Designing a minibinder against a DUF4145 protein

The target is a DUF4145 domain-containing protein from Lactobacillales. Its site is a mostly helical surface formed by stretches near both ends of the chain, and the binder is a 93-residue minibinder that meets it with its first two helices.

Target sequence: MGLDEIAGVGYRKSIEFLIKSYVIREHPDKKDQVESMFLGNVIKDDLTDIPRVQSLAQAAVWIGNDETHFTRIHDDKDIRDMKSFLEAAALFISANLKADEAAEFTASPES

Starting binder: SDEDFEELKRLMDKLDDILEKFNEKSKDLEDIIKVILIVPDMIEAVEEAVEDGNVDDAIEELKEFLEDFEDALKDGPDNVVKFTKKRKRKNLQ

Folding the sequences together gives this model.
């Protein structure tokens, strides 16, 4: 039990905040449900329409679980990979939001 | 030391509390993402400093980061976004 476990908790909290905030933004009617759900179920059930982010979030969660459990399942990945997957998820979501903005702009060409 | 690990755990719990408060005040996911992208670099810098034997310095830097984050949040989410821009220019080592 060491520093990687503490860092993993911090990264896990960050990805939970990111993913739940994204799903609630896309589906505001689900706010109370999503806030009470385990993150793994949110990833499984509420990211099916954005599978690249679903995969990134799931990978980060698996690494975080390995760092907090004595039984490692995915020993070819470590805390640095968890950080990278979290960052990629955040950047992918950011790019998708900007693309939506551009699509709305180009869908209204008249001035 | 055990005391240092307990302090690091306390500071990580404080980070979660501050992020939840930021989420309650902010409705702009783009600003949320900017904040989230700073946090992993701070955690990595703390981890590297502890591995280098600079644990007291790492704890002090994390405390300062969290205090600045919380203080910026009291003035509104826009100040937190400005805070994150300043932190991007400062290399934490």
């Amino acid at each position: 039990m060491g520093l990687d476990e503490i860092a993993g908790v911090g990264y896990r909290k960050s990805i939970e905040f990111l993913i739940k905030s994204y799903v609630i933004r896309e589906h505001p009617d689900k706010k109370d449900q999503v806030e009470s759900m385990f993150l793994g179920n949110v990833i499984k059930d509420d990211l099916t329409d954005i599978p690249r982010v679903q995969s990134l979030a799931q990978a980060a969660v698996w690494i975080g679980n390995d760092e907090t459990h004595f039984t490692r399942i995915h020993d070819d990945k470590d805390i640095r990979d968890m950080k990278s997957f979290l960052e990629a998820a955040a950047l992918f979501i950011s790019a998708n939001l900007k693309a939506d903005e551009a699509a709305e702009f180009t869908a209204s060409p008249e001035s | 030391s055990d005391e240092d690990f307990e302090e690091l755990k306390r500071l990580m719990d404080k980070l979660d509390d501050i992020l939840e408060k930021f989420n309650e005040k902010s409705k702009d996911l783009e600003d949320i993402i900017k904040v989230i992208l700073i946090v992993p670099d701070m955690i990595e810098a703390v981890e590297e400093a502890v591995e280098d034997g600079n644990v007291d310095d790492a704890i002090e830097e994390l405390k300062e980061f969290l205090e600045d984050f919380e203080d910026a949040l009291k003035d509104g989410p826009d100040n937190v976004v400005k805070f994150t821009k300043k932190r991007k220019r400062k290399n934490l080592q």

Binder helix 1 runs along target Leu3, Ile6, Lys13 and Phe17. Helix 2 reaches from target Tyr22 and Leu97, past Ala90 and Lys83, to Tyr11 and Ala7. Every structure and effect described here comes from computational prediction, not measurement. Mutations are always in the binder, and each variant is built on and compared with the running best, initially the starting design.

1. With p.Ile32Thr + p.Leu37Trp + p.Asp41Trp, computed binding goes down sharply. Originally, Ile32 touches target Phe17, Leu37 sits against target Glu87, Ala90 and Leu91, and Asp41 forms a salt bridge with target Lys83. The variant cannot be placed reliably, so crowding by the tryptophans is only a guess.

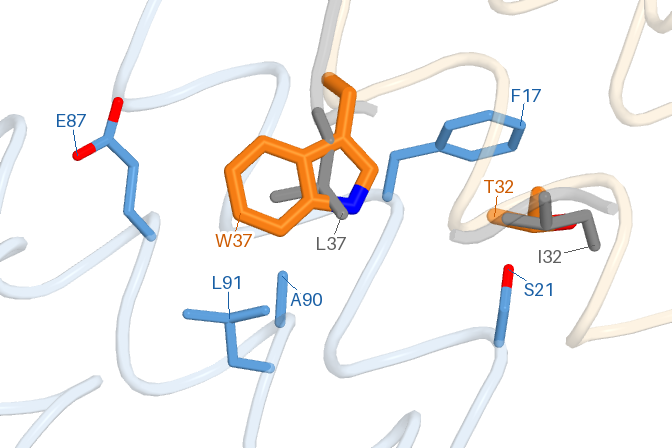
Binder p.Leu37Trp and p.Ile32Thr, with old side chains in gray and new ones in orange, beside target Phe17, Glu87, Ala90 and Leu91 in blue. Each close-up shows one of several predicted models, with close polar atoms joined by dashes; the text follows the consensus of the predictions, so the two can differ.

2. On its own, p.Glu47Ala is predicted to diminish binding. The glutamate rests against target Leu3 and Ala7, which alanine hardly reaches. Its packing apparently matters more than relief from the like charge of nearby target Asp4.

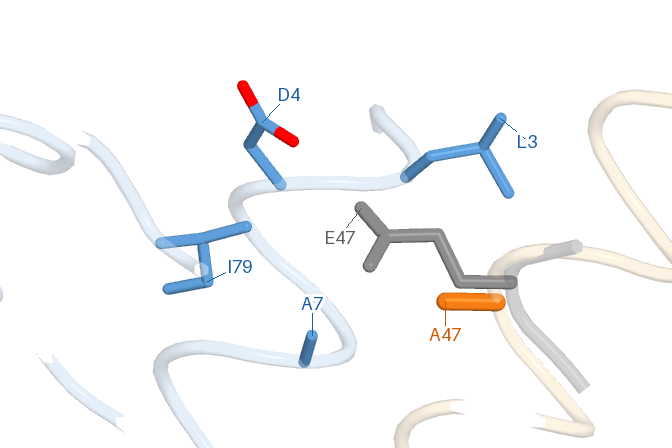
Binder p.Glu47Ala with target Leu3, Asp4, Ala7 and Ile79.

3. The variant p.Asp13Asn + p.Leu37Lys + p.Val50Ala comes out behind in the prediction. Asn13 gains a hydrogen bond to target Lys13 and Ala50 still touches target Leu3, but Lys37 finds no lasting partner. Losing leucine's nonpolar cover over target Ala90 and Leu91 is a plausible cost.

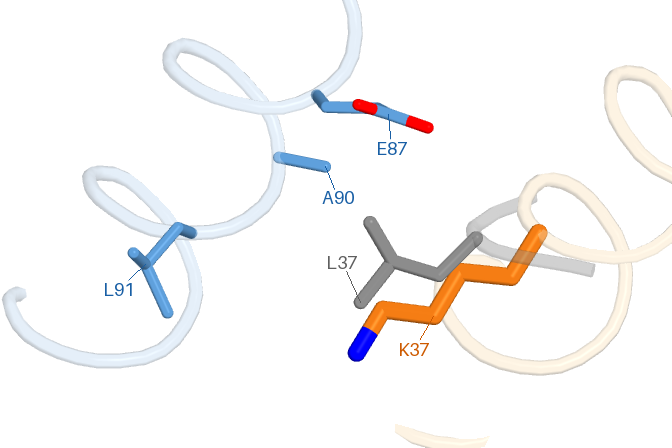
Binder p.Leu37Lys beside target Glu87, Ala90 and Leu91.

4. Predicted affinity is lower for p.Phe5Leu + p.Met12Trp + p.Val50Met. Trp12 keeps methionine's contact with target Ile6, hydrogen-bonds to its backbone and spreads over target Val9, Gly10 and Lys13. Met50 stays on target Leu3, but binder positions 5 and 47 lose their packing there, which may outweigh the gains.

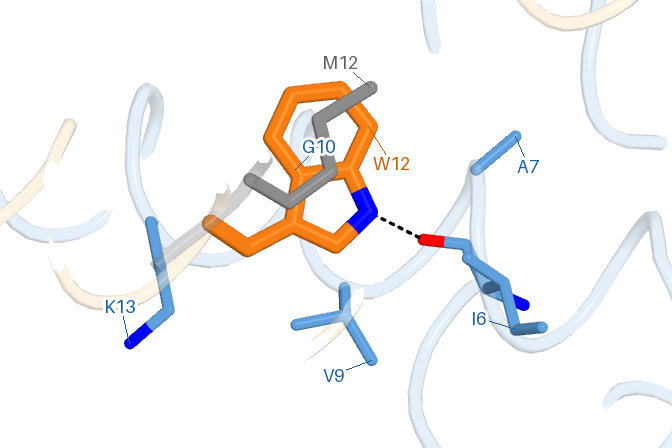
Binder p.Met12Trp with target Ile6, Val9, Gly10 and Lys13.

5. Combining p.Lys9Leu + p.Val39Glu + p.Glu51Lys gives a poorer predicted binder. These positions start with little or no target contact. Now Leu9 reaches target Met1, Glu39 hydrogen-bonds to target Ser14, and Lys51 grazes target Leu3. The price may be disturbed packing, as binder Met12 leaves target Ile6 and binder Ile36 leaves target Ser14.

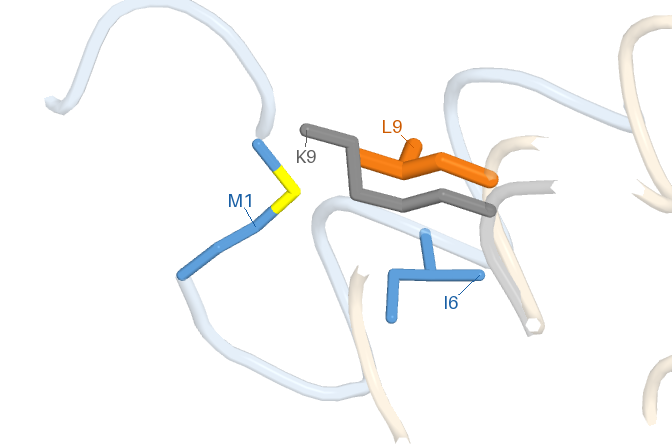
Binder p.Lys9Leu near target Met1 and Ile6.

6. The variant p.Glu30Asp + p.Ile36Phe + p.Glu51Tyr falls far behind in the prediction. The shorter Asp30 loses the salt bridge to target Lys98. Phe36 keeps target Ser14 and Phe17 while adding Leu18, Leu86 and Ala90, and Tyr51 reaches target Leu3. The contacts do not explain so large a drop, though Phe36 may be too bulky for this central spot.

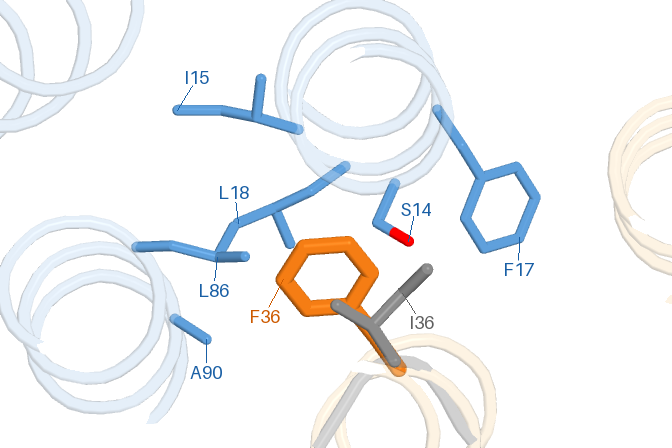
Binder p.Ile36Phe among target Ser14, Phe17, Leu18, Leu86 and Ala90.

7. Together, p.Met12Gln + p.Ile32Phe + p.Glu47Asp are predicted to diminish binding greatly. Gln12 and Phe32 retain contact with target Ile6 and Phe17 respectively, but Asp47 loses glutamate's packing against target Leu3 and Ala7. As in variant 2, shortening position 47 seems costly, although the added polarity at 12 or bulk at 32 could contribute.

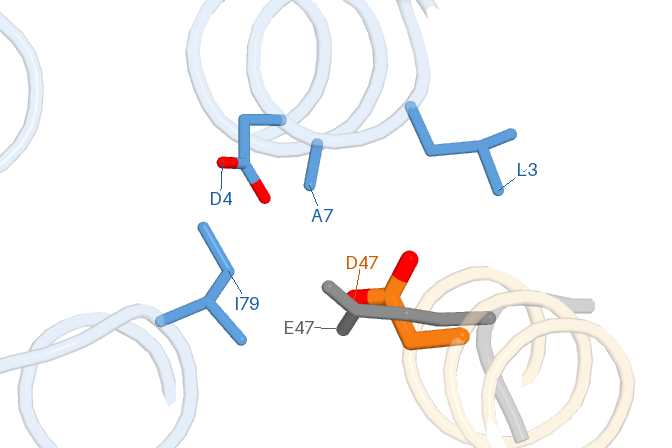
Binder p.Glu47Asp with target Leu3, Asp4, Ala7 and Ile79.

8. For p.Asp41Phe + p.Ile43Ala + p.Val50Thr, predicted affinity is much lower. No dependable complex emerges, leaving only the old contacts as clues. The mutations remove the charge paired with target Lys83, trim the side chain covering target Ala7, Gly10 and Tyr11, and add a hydroxyl where valine meets target Leu3.

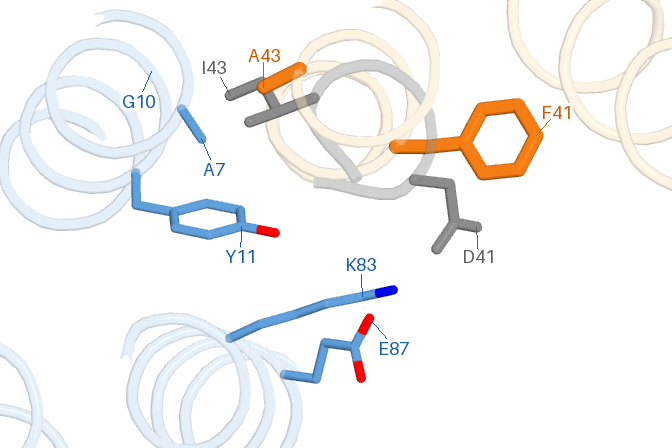
Binder p.Ile43Ala and p.Asp41Phe with target Ala7, Gly10, Tyr11 and Lys83.

9. Computed binding drops steeply with p.Leu19Arg + p.Ile33Met + p.Glu47Arg. In the running best, Leu19 lies on target Phe17, Ile33 on target Ala90, Ile93 and Ser94, and Glu47 on target Leu3 and Ala7. Arginines probably suit these largely nonpolar patches poorly, but the variant's placement is too uncertain to tell.

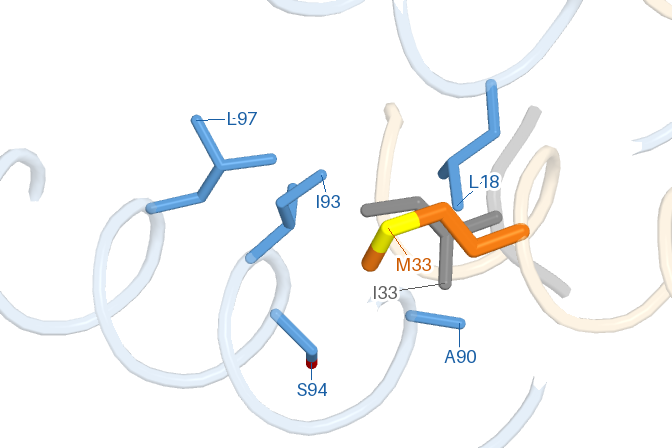
Binder p.Ile33Met beside target Leu18, Ala90, Ile93 and Ser94.

10. The single mutation p.Ile43Val makes a poorer predicted binder. Valine keeps target Ala7 and Tyr11 but no longer reaches Gly10. Glycine leaves a hollow on a helix surface, and isoleucine's extra carbon appears to help fill it.

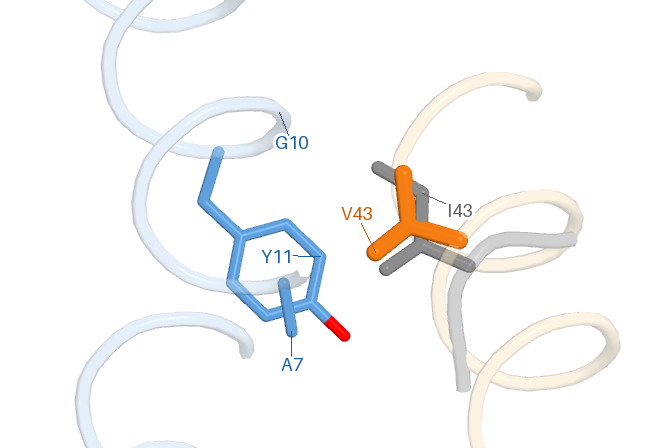
Binder p.Ile43Val with target Ala7, Gly10 and Tyr11.

11. With p.Phe5Met + p.Ile32Leu + p.Asp41Asn, computed binding is essentially unchanged. Met5 and Leu32 preserve the nonpolar contacts with target Leu3 and Phe17, while Asn41 replaces the salt bridge to target Lys83 with a hydrogen bond. Each seems to do its predecessor's job, and the starting design remains the running best.

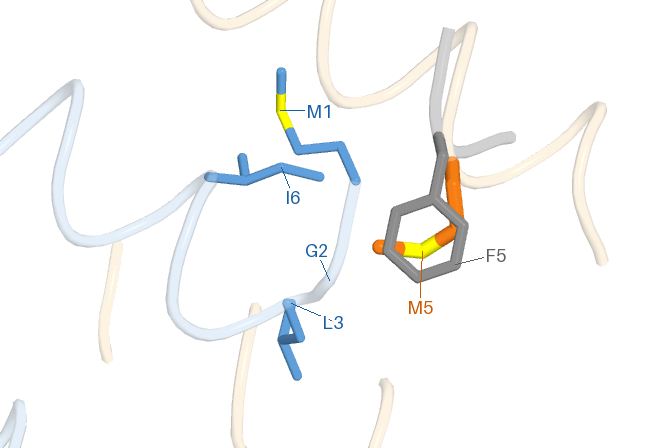
Binder p.Phe5Met near target Met1, Gly2, Leu3 and Ile6.

12. The variant p.Leu29Asp + p.Ile32Leu + p.Ile33Glu is a far poorer predicted binder. It has no trustworthy bound arrangement. Since Leu32 is tolerated in variant 11, suspicion falls on the acids: they replace hydrophobic side chains lying against target Tyr22, Leu97, Ala90 and Ile93, where burying a charge should be expensive.

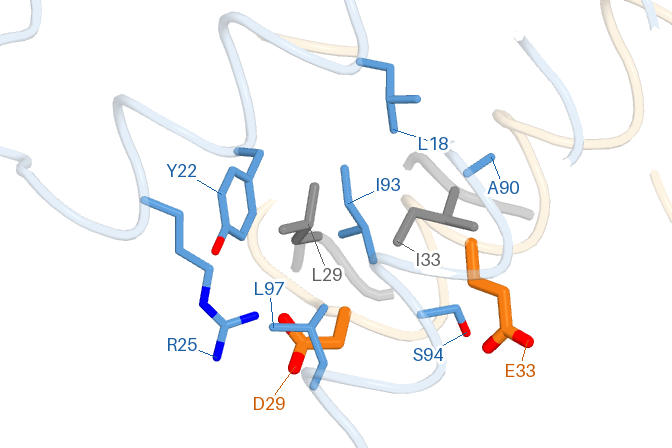
Binder p.Leu29Asp and p.Ile33Glu, overlaid on the earlier design's pose, with target Tyr22, Arg25, Ala90, Ile93 and Leu97.

13. On its own, p.Pro40Ala is predicted to boost binding. Alanine keeps target Tyr11 and Lys83 while giving up Leu86, and binder Glu44 gains a backbone hydrogen bond with target Tyr11. Proline lacks the amide hydrogen that a regular helix uses, so replacing it may let helix 2 settle better. This becomes the running best.

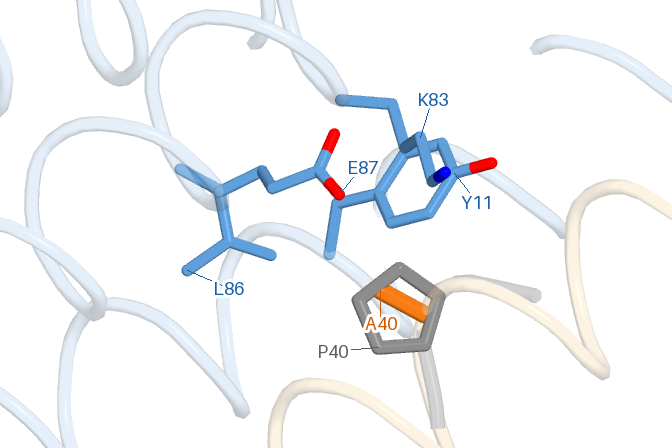
Binder p.Pro40Ala beside target Tyr11, Lys83 and Leu86.

14. The variant p.Asp16Met + p.Leu29Phe + p.Glu30Tyr comes out ahead in the prediction. Met16 keeps target Lys13 and adds Gly10, while Phe29 retains leucine's partners and adds target Ile93. Tyr30 removes a negative charge near target Glu101, lies along target Ser94, Leu97 and Lys98, and hydrogen-bonds to that lysine's backbone. Broader packing and less repulsion could both help, and all three mutations are carried forward.

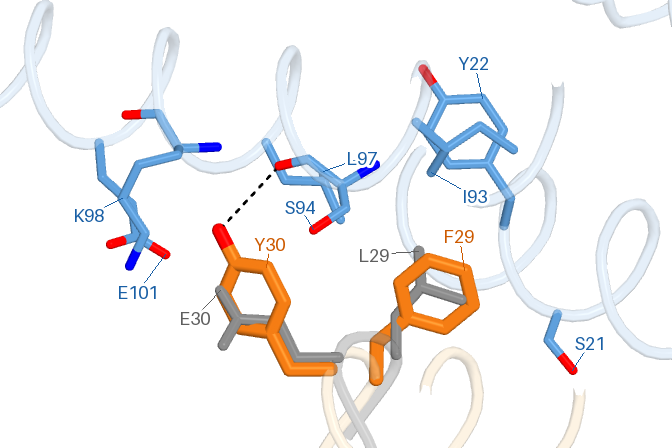
Binder p.Leu29Phe and p.Glu30Tyr with target Tyr22, Ile93, Leu97, Lys98 and Glu101.

15. Predicted affinity is far lower with p.Phe5Tyr + p.Leu8Asp + p.Leu37Asp. Tyr5 loses target Leu3, and Asp8 brings a charge against hydrophobic target Ile6. Asp37 trades leucine's packing on target Glu87 and Ala90 for a like charge beside that glutamate. Any of these could contribute.

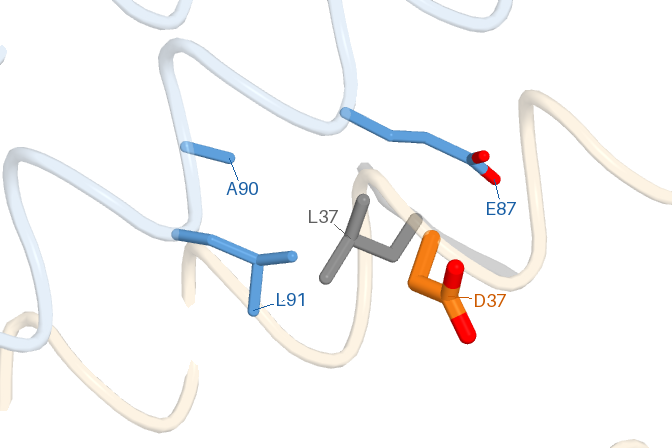
Binder p.Leu37Asp beside target Glu87, Ala90 and Leu91.

16. With p.Lys9Ser + p.Asn23Val + p.Glu47Tyr, computed binding goes up. Ser9 still touches target Ile6, and Val23 exchanges a hydrogen bond to target Ser21 for nonpolar contact with target Phe17. Tyr47 keeps target Leu3 and Ile79 and hydrogen-bonds to Asp4, which glutamate would repel. Keeping reach while dropping the charge is a plausible benefit, though tyrosine is not tested alone. All three join the running best.

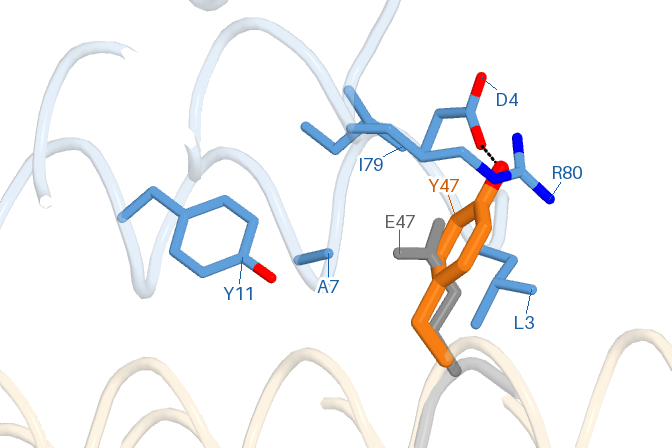
Binder p.Glu47Tyr among target Leu3, Asp4, Ala7 and Ile79.

17. Combining p.Leu8Phe + p.Leu19Lys + p.Ala40Leu is predicted to diminish binding severely. Phe8 stays on target Ile6, and Lys19 hydrogen-bonds to target Ser14 but sets a charge against Phe17. Leu40 extends beyond target Lys83 to Tyr11, Leu86 and Glu87. Meanwhile binder Phe5, Ser9 and Met12 lose contacts with target Leu3 or Ile6, suggesting that the added bulk or charge unseats helix 1.

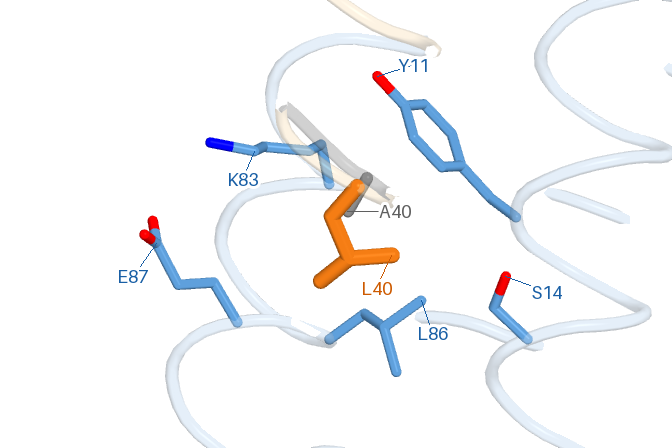
Binder p.Ala40Leu with target Tyr11, Lys83, Leu86 and Glu87.

18. The variant p.Leu19Ala + p.Val23Phe + p.Ile43Lys ends up far behind in the prediction. Ala19 no longer reaches target Phe17, although Phe23 stays in touch with it. Lys43 hydrogen-bonds to the backbone of target Gly10 but loses Ala7. That bond probably cannot repay the lost packing and the cost of a charge in isoleucine's place.

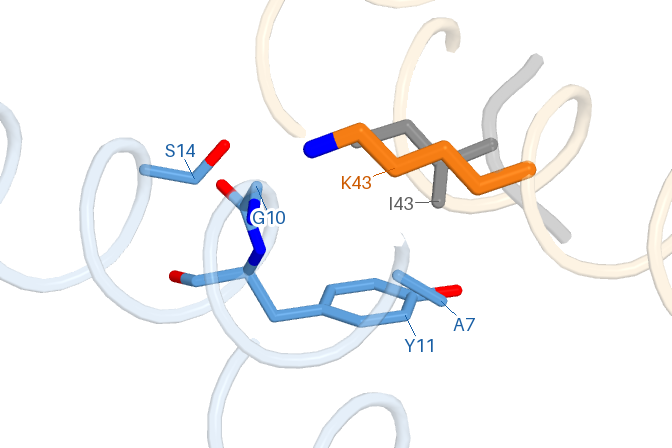
Binder p.Ile43Lys near target Ala7, Gly10, Tyr11 and Ser14.

19. The single mutation p.Tyr30Ile leaves predicted affinity about level. Tyrosine rests on target Leu97 and hydrogen-bonds to target Glu101 and the Lys98 backbone, whereas isoleucine only brushes Leu97. Those bonds therefore seem dispensable, and the gain in variant 14 may owe more to removing the glutamate, or to Met16 and Phe29. The running best keeps Tyr30.

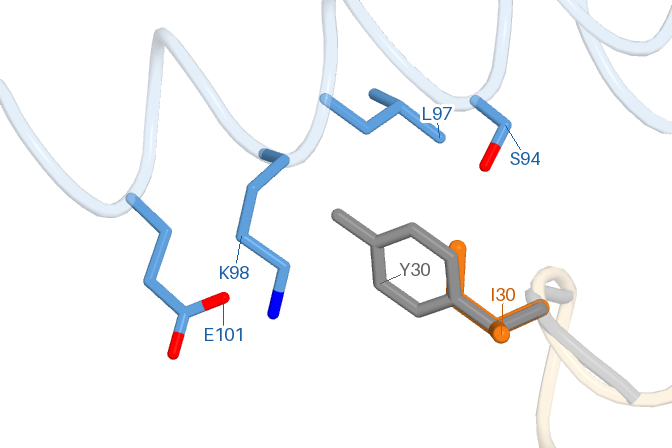
Binder p.Tyr30Ile with target Ser94, Leu97, Lys98 and Glu101.

The best design overall is variant 16, which carries p.Lys9Ser + p.Asp16Met + p.Asn23Val + p.Leu29Phe + p.Glu30Tyr + p.Pro40Ala + p.Glu47Tyr. It is a far better predicted binder than the start, with a confidently modelled interface.

Final binder: SDEDFEELSRLMDKLMDILEKFVEKSKDFYDIIKVILIVADMIEAVYEAVEDGNVDDAIEELKEFLEDFEDALKDGPDNVVKFTKKRKRKNLQ

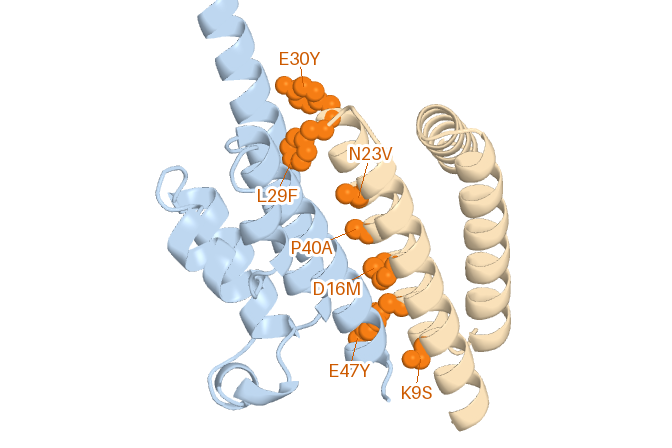
The final complex, with the target in pale blue, the binder in pale orange and side chains that differ from the start as orange spheres.

The predictions favor a continuous nonpolar face on binder helix 2, sized to the surface beneath it. Phe29 covers target Tyr22, Ile93 and Leu97, Ile33 and Leu37 flank target Ala90, Ile36 meets target Phe17 and Leu18, and Ile43 fills the space over target Gly10. Helix 1 completes the face, with Phe5, Met12 and Met16 along target Leu3, Ile6 and Gly10, and Leu19 and Val23 against target Phe17.

The clearest preferences come from single mutations: alanine over proline at binder position 40, isoleucine over valine at 43, and more reach than alanine at 47, where the final tyrosine both packs and bonds to target Asp4. Binder Asp41 and Glu44 pair with target Lys83, and binder Glu51 with target Arg80, although a neutral hydrogen-bonding residue appears acceptable at 41. Position 30 does about as well with isoleucine as with tyrosine.

The predictions disfavor variants that put charges at binder positions 19, 29, 33, 37 or 43, or extra bulk at 36, 40 or 41, though that evidence comes from combined mutations. Extra contacts alone are a poor guide, since several variants gain them locally while losing packing elsewhere, and their computed binding goes down.